The binder, an antibody Fv, covered a patch of a Knr4/Smi1-like domain-containing protein from Bacillales where a helix ends in a short loop, flanked by another helix and further loops. This surface offered exposed backbone, hydrophobic side chains and several basic residues. All structures and binding effects described here were predicted by computation, and none was measured.

Target sequence: MNVNWIMSKPLRDEKEVSRFENMLGIVLPEDYKVCVDYNNAGRPRPNVFDTAHRKELVAKALLSFDQSHVENIWTTYENLKNQLPKLIVPFMSDQFGNYICFDYRTSNEITVVLWDHELSHQNITEGIIYIANSFSEFVEGLYELN

Starting design: VH: QVQLQESGPGLVKPSETLSLTCTVSGFSSDFPLIHWVRQAPGKGLEWLGVILIGGKTKYNTPFTSRLTISVDTSKNQFSLKLSSVTAADTAVYYCARRDYSALDHWGQGTLVTVSS VL: EIVLTQSPDFQSVTPKEKVTITCRASQSVSNFLHWYQQKPDQSPKLLIKHASTLASGIPSRFSGSGSGTDFTLTINSLEAEDAATYYCQQSDDYPLTFGQGTKLEIK

Here is the predicted structure of the unmutated complex.
């Protein structure tokens, strides 16, 4: 895996990750938590990903666990919770105003999905589009446009 | 509306296993997060444990060796088993739904008496 | 584990008076502190979540304040129906813990 995380903002209080887990009653993927330990709020390079039907989507930034940061997971979840399907947890923004999320709904494994607010408004798949089977698979699949 | 109903035997003999079920209704497609809490007669509330999303459990320290919490998600049924009971385990047992941080819906409670 | 200590243990109060109950945590719980009301032979009922947010259907005479280690539940004009035992509870870290309770009686 050769993803470089840029513009990371150090997490001042590492308890914030466990506090978020406790609030939702979940356990976040370990590979993601390790990534956050080093790369909180980081932006991936390369940053392009595909779904089955949409190509060349852009992963923007990991949502920060520090509430003082502009794109933070706390405020993002609070603002979206009435729009998100249950057990869908955003962890990363994309360039088009949608979110890359963990899907806790249907399996023993936590998958990575795109939540598209336009498809959600149209009641199409609740706005959920599959991306990858894990955080690591999603990151390993990132590529450059050229 | 959300409804939680505890059920199980009201009398358990010392050294046996206390076994309770919490049936949850009024949730559409949600997976409820259900905590177990007990209250001995005349005493305060004591948190027992929870089964988290994904199946991991958290138990209160005194109960880690005796307590088993499980879920049947197809039936929205949560189970509590407490082994090797003594008179000190006599209490009203509650199941309660957690909404984010708080226990916002509680069952009616069921009294379990441990007596020989 | 995080110990919550309530004060007072018991209070006899006159209707329409202001009542204050405190909860002190043995370490910071940020705002992950909640208040419950329990009447005799009834299940607990959520009053306040996240230190200061009123739960759905709870009268506005109830309010909560505080952050970190020191929290307060206030009943601004006590009603006879408020005679009950009140508990604080933290959800910042496992195991979840409750305060020992504060019993309010009406004079």
């Amino acid at each position: 895996m050769n993803v470089n995380w840029i513009m990371s903002k150090p997490l001042r209080d590492e308890k914030e990750v466990s506090r978020f887990e406790n609030m939702l009653g979940i356990v976040l993927p370990e590979d993601y938590k390790v990534c956050v330990d080093y790369n909180n709020a980081g932006r991936p390079r390369p940053n392009v990903f595909d779904t089955a039907h949409r190509k060349e989507l852009v992963a923007k930034a990991l949502l920060s666990f520090d509430q003082s940061h502009v794109e933070n997971i706390w405020t993002t979840y609070e603002n979206l919770k009435n729009q998100l399907p249950k057990l869908i947890v955003p962890f990363m923004s994309d360039q088009f105003g949608n979110y890359i999320c963990f899907d806790y709904r249907t399996s023993n494994e936590i998958t990575v999905v795109l939540w598209d607010h336009e498809l959600s408004h149209q009641n199409i798949t609740e706005g959920i589009i599959y991306i990858a089977n894990s955080f690591s698979e999603f990151v390993e699949g990132l590529y450059e446009l050229n | 509306q959300v409804q939680l109903q505890e059920s199980g035997p009201g009398l358990v003999k010392p050294s046996e296993t206390l076994s309770l079920t919490c049936t949850v209704s009024g949730f559409s497609s949600d997976f409820p997060l259900i905590h177990w809490v007990r209250q001995a007669p005349g005493k305060g509330l004591e948190w027992l444990g929870v089964i988290l999303i994904g199946g991991k459990t958290k138990y209160n320290t005194p109960f880690t060796s005796r307590l088993t919490i499980s879920v049947d998600t197809s039936k929205n049924q949560f189970s509590l088993k407490l082994s090797s009971v003594t008179a000190a385990d006599t209490a009203v047992y509650y199941c309660a739904r957690r909404d984010y941080s708080a226990l916002d819906h509680w069952g009616q409670g069921t009294l379990v008496t441990v007596s020989s | 584990e995080i110990v919550l200590t309530q004060s007072p243990d018991f209070q006899s109060v006159t209707p329409k008076e202001k009542v204050t109950i405190t909860c002190r945590a043995s370490q910071s719980v940020s705002n992950f502190l909640h208040w419950y009301q329990q009447k005799p032979d009834q299940s607990p009922k959520l009053l306040i979540k996240h230190a200061s947010t009123l739960a759905s259907g709870i009268p506005s005479r109830f309010s909560g304040s505080g952050s970190g280690t020191d929290f307060t539940l206030t009943i601004n004009s006590l009603e006879a129906e408020d005679a009950a035992t009140y508990y604080c509870q933290q959800s910042d870290d496992y195991p979840l813990t409750f305060g020992q309770g504060t019993k309010l009686e009406i004079k």

Residues are numbered sequentially along each chain, not by an antibody scheme. In the starting model, CDR-H2 lay against target Gly25 to Val27, while CDR-H3 met target Asn22 to Leu24 and reached Tyr77 and Lys81. The light chain contacted target Lys15, Arg19, Asn22 and Trp74. This design was the first running best.

What heavy-chain L52Q did was sharply reduce predicted binding. The CDR-H2 leucine had rested against target Gly25, and the mutant could not be placed on the target with confidence. Glycine leaves its backbone open to close packing, which a polar glutamine may have provided less well. The leucine was retained.

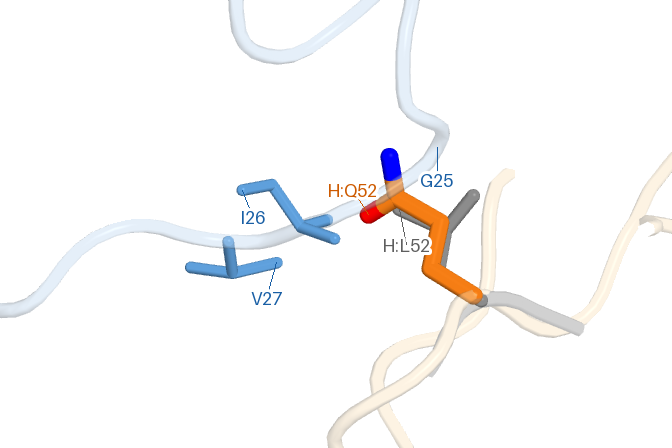
Heavy-chain L52Q beside target Gly25, Ile26 and Val27, with the old side chain gray, the new one orange and the target residues blue. Throughout, dashed lines are the polar contacts of just the one model drawn; a bond that most other predictions lack is treated as absent in the text.

With heavy-chain K58A, R98T and D99E and light-chain Y94L, the predicted affinity fell steeply. Heavy-chain Arg98 had hydrogen-bonded to the backbone of target Asn22, and light-chain Tyr94 had packed against the same residue; the other two positions had made no lasting contact. No reliable complex emerged. Disruption around target Asn22 was a plausible cause, although no single substitution could be blamed, and none was kept.

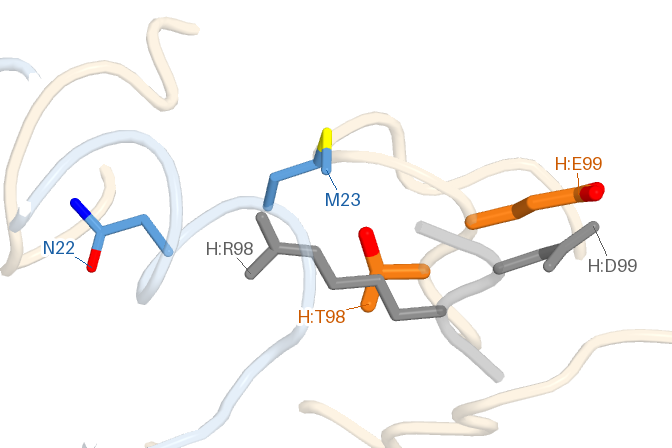
Heavy-chain R98T and D99E near target Asn22 and Met23.

Heavy-chain Y100I rendered the modelled binder far less potent. The CDR-H3 tyrosine had spanned target Met23, Leu24, Tyr77 and Lys81, whereas the isoleucine mutant had no dependable binding geometry. Isoleucine is shorter and branches next to the backbone, a shape that may have fitted this loop poorly. The starting design remained the running best.

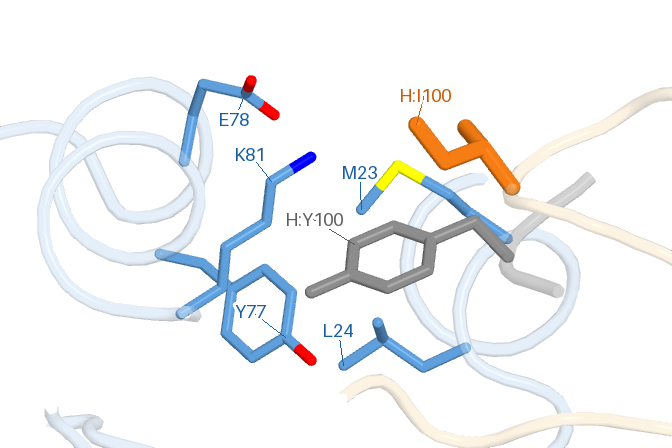
Heavy-chain Y100I with target Met23, Leu24, Tyr77 and Lys81.

The mutant carrying heavy-chain L33V and G54L was predicted to be a better binder. In CDR-H1, Leu33 had only grazed target Leu24 and Gly25, while valine packed against Gly25. In CDR-H2, Gly54 had lacked a stable contact, while leucine reached target Tyr104, Ser107 and Ile110, presumably burying more nonpolar surface. Heavy-chain Asp30 also gained a backbone hydrogen bond with target Leu87, and heavy-chain Phe31 met target Ile26 and Tyr77. The two contributions could not be separated, and both substitutions were carried forward.

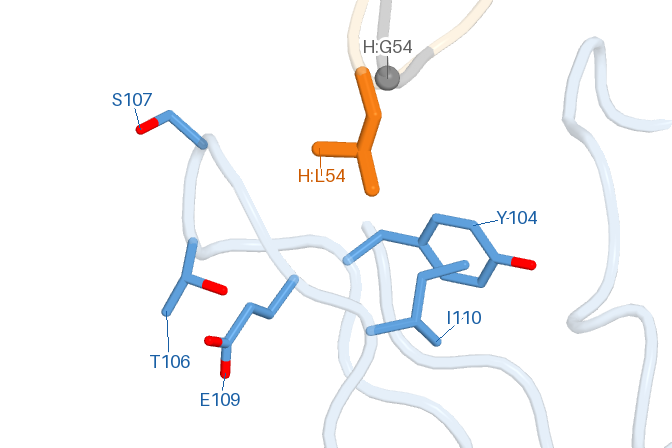
Heavy-chain G54L with target Tyr104, Ser107 and Ile110.

For heavy-chain Y100L, the computed binding outlook was neutral. Leucine still lay against target Met23 but gave up the tyrosine's packing with Tyr77 and Lys81 and its hydrogen bond to Lys81. Those contacts therefore seemed dispensable here. The contrast with isoleucine could have reflected either side-chain branching or the newly extended interface. The running best kept its tyrosine.

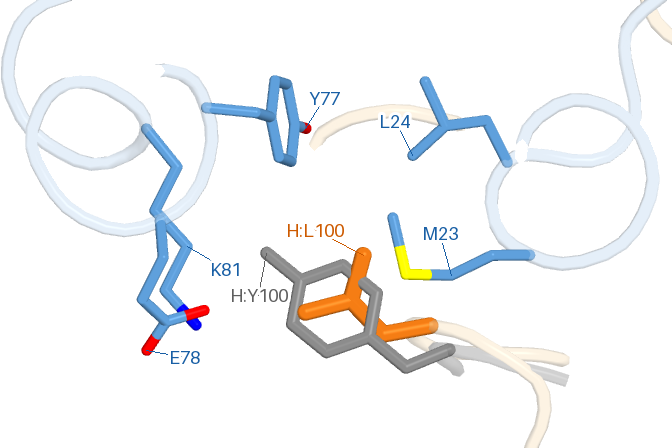
Heavy-chain Y100L with target Met23, Leu24, Tyr77 and Lys81.

The predicted effect of heavy-chain D30F with light-chain V29I was to reduce binding. The CDR-H1 aspartate had hydrogen-bonded to target Tyr77 and, backbone to backbone, to Leu87; phenylalanine merely brushed target Lys86. The CDR-L1 isoleucine added only a marginal contact with target Arg19. The lost hydrogen bonds may have accounted for the decline, and the pair was dropped.

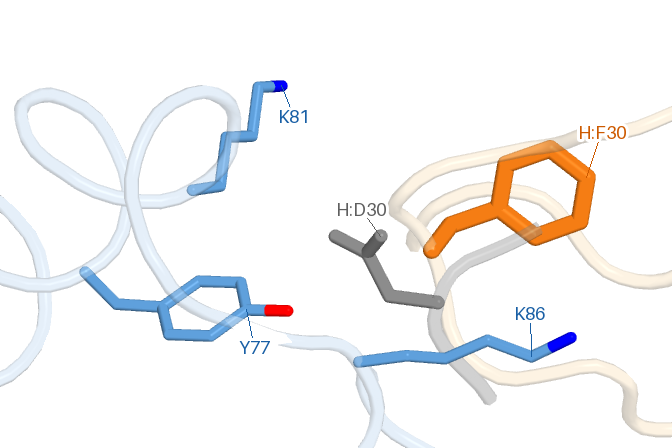
Heavy-chain D30F near target Tyr77, Lys81 and Lys86.

With heavy-chain R98Q, the computed affinity rose greatly. In the running best, the CDR-H3 arginine had hydrogen-bonded to the backbone of target Met23 and Leu24 and packed against Leu24. Glutamine bonded instead to the backbone of Asn22 and Met23, and heavy-chain Ser101 gained a main-chain hydrogen bond with target Met23. Heavy-chain Asp30 picked up target Lys86, while heavy-chain Lys56 left target Val27. The shorter, neutral amide probably let the loop settle closer to the helix end. This mutant became the running best.

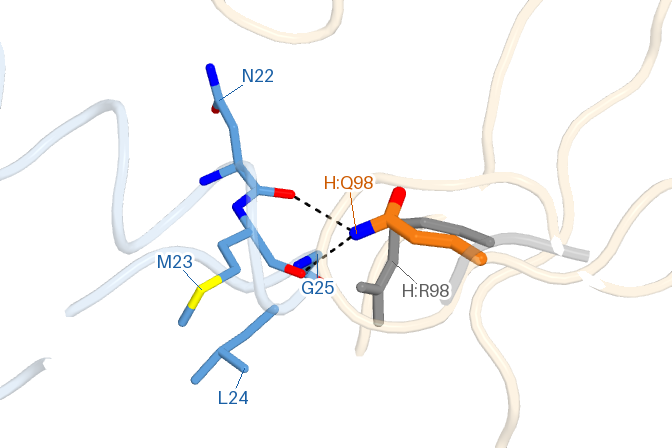
Heavy-chain R98Q alongside target Asn22 to Gly25.

Heavy-chain I53V rendered the binder neither more nor less potent in the prediction. Like isoleucine, valine formed a backbone hydrogen bond with target Gly25 and nestled against Ile26, Leu87 and Tyr104. This hydrophobic patch apparently had little need of the extra carbon. The substitution was not adopted.

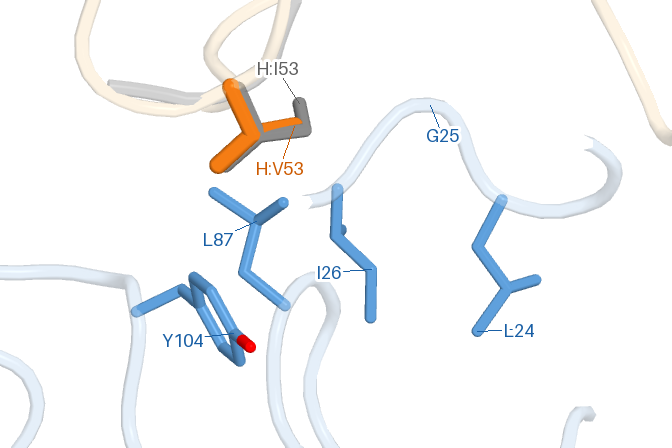
Heavy-chain I53V with target Gly25, Ile26, Leu87 and Tyr104.

Combining heavy-chain Y100L and S101G with light-chain S52T and L96F gave what was expected to be a better binder. Heavy-chain Leu100 held target Met23 but not Tyr77 or Lys81, and heavy-chain Gly101 preserved the backbone bond to Met23. Light-chain position 52 stayed off the target, light-chain Phe96 newly grazed target Asn22, and light-chain Phe32 gained contact with Met23. A closer fit around that methionine may have helped. Y100L alone had been neutral earlier, and no substitution could be credited individually. All four entered the running best.

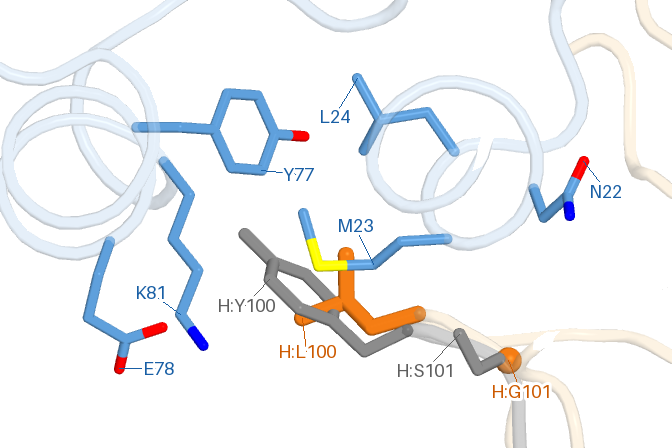
Heavy-chain Y100L and S101G near target Asn22, Met23, Tyr77 and Lys81.

The predicted outlook for heavy-chain Q98H and L100E with light-chain D93E and Y94F was neutral. Histidine kept the glutamine's backbone bonds and added packing against target Gly25, while phenylalanine replaced tyrosine against target Asn22. Heavy-chain Glu100 formed a salt bridge with target Lys81, as light-chain Glu93 did with target Lys15. However, Glu100 also sat near the like-charged target Glu78, and heavy-chain Gly101 lost its bond to target Met23. Gains and losses may have cancelled, and the running best stood.

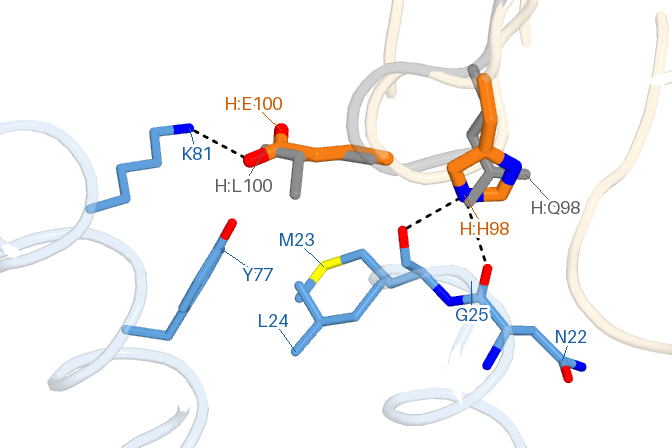
Heavy-chain Q98H and L100E with target Asn22 to Gly25, Tyr77 and Lys81.

What heavy-chain Q98L and light-chain F32M, S91T and F96K did together was leave modelled binding about as it was. Leucine exchanged the glutamine's hydrogen bonds for packing against target Leu24. Methionine retained target Arg19 but lost the phenylalanine's contacts with Met23 and Trp74. Light-chain Thr91 and Lys96 now hydrogen-bonded to target Asn22, the former through backbone, while light-chain Tyr94 left it. These new polar contacts may have offset the losses. The set was not kept.

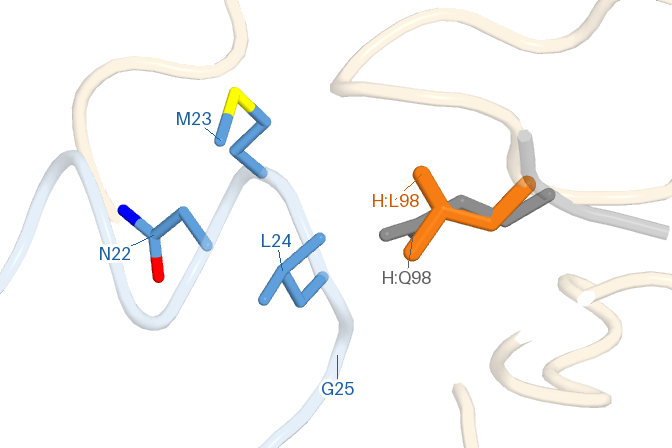
Heavy-chain Q98L alongside target Asn22 to Gly25.

With heavy-chain D30P, the expected affinity stayed roughly where it was. Aspartate had leaned on target Lys86, and proline leaned on neighbouring Leu87 instead. A negative charge at this CDR-H1 position thus appeared unnecessary, although the running best retained it.

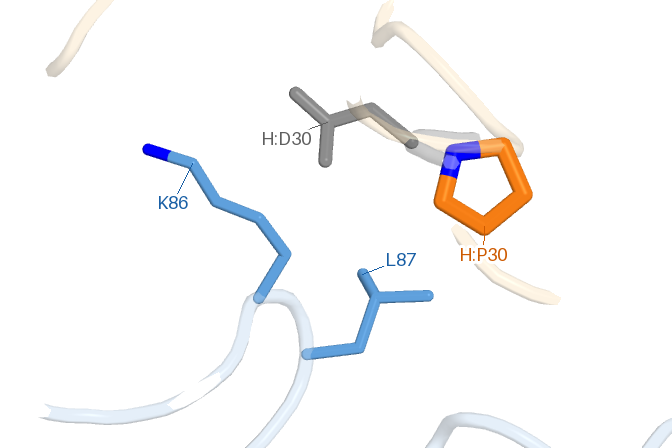
Heavy-chain D30P beside target Lys86 and Leu87.

Heavy-chain D30W and Q98Y rendered the binder less potent in the model. Tryptophan contacted target Lys86, as aspartate had. Tyrosine kept the bond to the backbone of target Asn22 but only packed against Met23. Heavy-chain Gly101 lost its own bond to Met23, and heavy-chain Val33 lost target Gly25. Either bulky ring might have pushed the loops away from the helix end, and both were discarded.

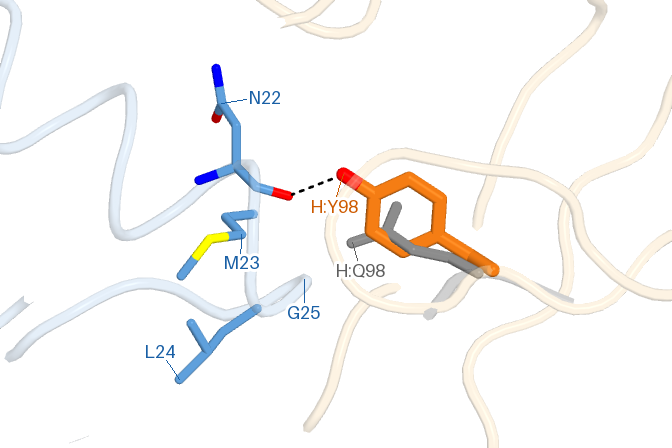
Heavy-chain Q98Y alongside target Asn22 to Gly25.

Heavy-chain I53V with L100Y was computed to be a neutral change. Valine again reproduced the isoleucine's contacts. The restored tyrosine extended beyond target Met23 to Leu24, Tyr77 and Lys81, and heavy-chain Phe31 gained target Leu87. The added contacts brought no evident benefit, consistent with the earlier exchange of tyrosine for leucine. The running best was unchanged.

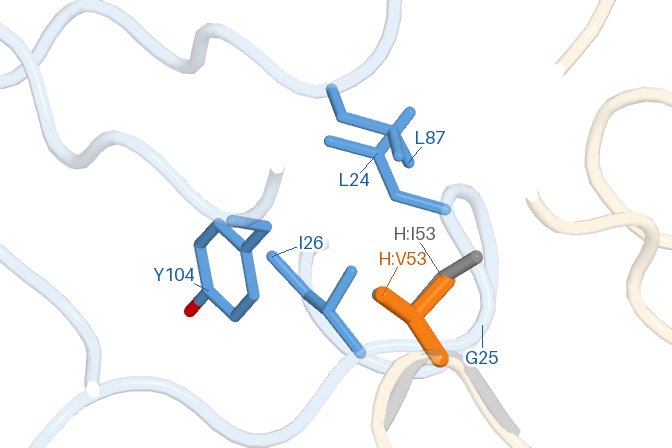
Heavy-chain I53V among target Gly25, Ile26, Leu87 and Tyr104.

For heavy-chain D30Q, V33T, L54I and G101L, the predicted binding outlook was strongly negative. The replaced residues had respectively contacted target Lys86, Gly25, the Tyr104 and Ile110 patch, and the Met23 backbone. The mutant yielded no trustworthy arrangement, so its contacts could not explain the loss. Crowding by heavy-chain Leu101 or altered branching at heavy-chain position 54 remained conjectures. None of the substitutions was retained.

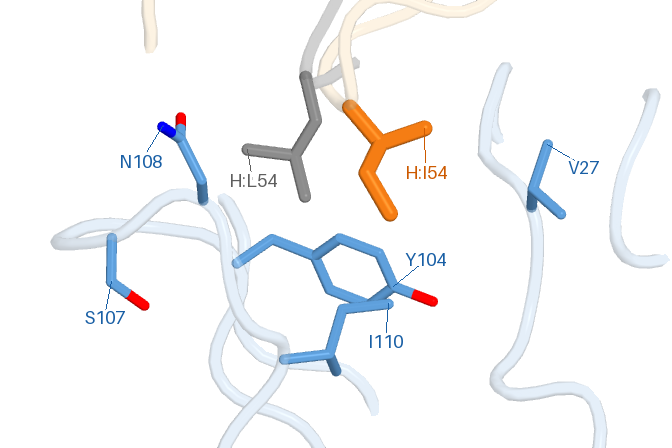
Heavy-chain L54I, laid onto the earlier design's pose, with target Tyr104, Ser107 and Ile110.

The effect of heavy-chain L52S with light-chain F32Y was to reduce predicted binding severely. Serine still touched target Gly25 and added a hydrogen bond to its backbone. Tyrosine bonded to target Glu16 and kept Arg19, but no longer met Met23 or Trp74. The binder shifted: heavy-chain Ile53 lost its backbone bond with target Gly25 and its packing against Ile26, and heavy-chain Val33 also left Gly25. Neither the new hydrogen bonds nor new contacts of heavy-chain Phe31 with target Leu24, Ile26 and Tyr77 appeared to compensate. The pair was rejected.

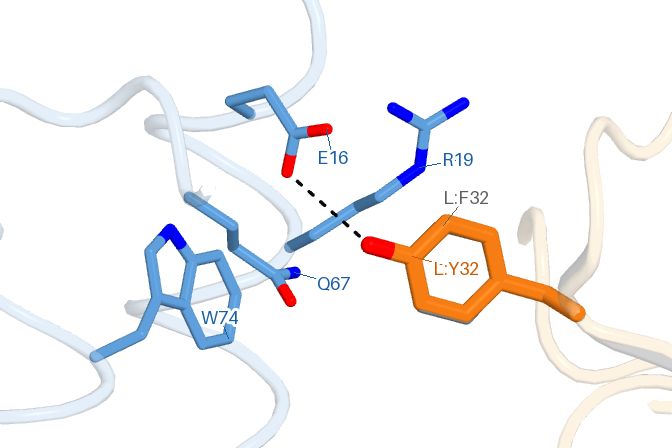
Light-chain F32Y, with the old binder laid onto the new pose, near target Glu16, Arg19 and Trp74.

The best design overall carried heavy-chain L33V, G54L, R98Q, Y100L and S101G and light-chain S52T and L96F. It was predicted to bind far better than the starting design, and its interface was modelled with confidence.

Final design: VH: QVQLQESGPGLVKPSETLSLTCTVSGFSSDFPVIHWVRQAPGKGLEWLGVILILGKTKYNTPFTSRLTISVDTSKNQFSLKLSSVTAADTAVYYCARQDLGALDHWGQGTLVTVSS VL: EIVLTQSPDFQSVTPKEKVTITCRASQSVSNFLHWYQQKPDQSPKLLIKHATTLASGIPSRFSGSGSGTDFTLTINSLEAEDAATYYCQQSDDYPFTFGQGTKLEIK

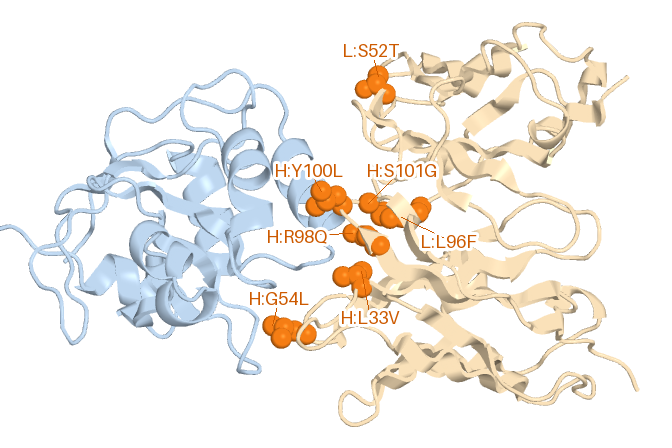
The whole final complex, with the target pale blue, the binder pale orange and side chains that differ from the start as orange spheres.

Taken together, the predictions favored a close fit to the target backbone from Asn22 to Gly25. Glutamine at heavy-chain position 98 gave the clearest individual gain, alongside main-chain hydrogen bonds from heavy-chain Ile53 and a small residue at 101. Around this core, the favored heavy-chain side chains were nonpolar: Val33 and Leu52 over target Gly25, isoleucine or valine at 53 against target Ile26, Leu87 and Tyr104, and Leu54 against target Tyr104 and Ile110. Either leucine or tyrosine at heavy-chain 100 served to cover target Met23. The best design also kept light-chain Phe32 against target Arg19, Met23 and Trp74, light-chain Tyr94 against Asn22, and a salt bridge to Arg19 from light-chain Asp92, which was never varied.

The predictions disfavored glutamine at heavy-chain 52 and isoleucine at heavy-chain 100. On the weaker evidence of combined substitutions, they also disfavored serine at heavy-chain 52, tyrosine at heavy-chain 98 or light-chain 32, and large aromatic residues at heavy-chain 30. Extra salt bridges or hydrogen bonds at the rim brought no predicted gain in mutants that gave up a central backbone bond.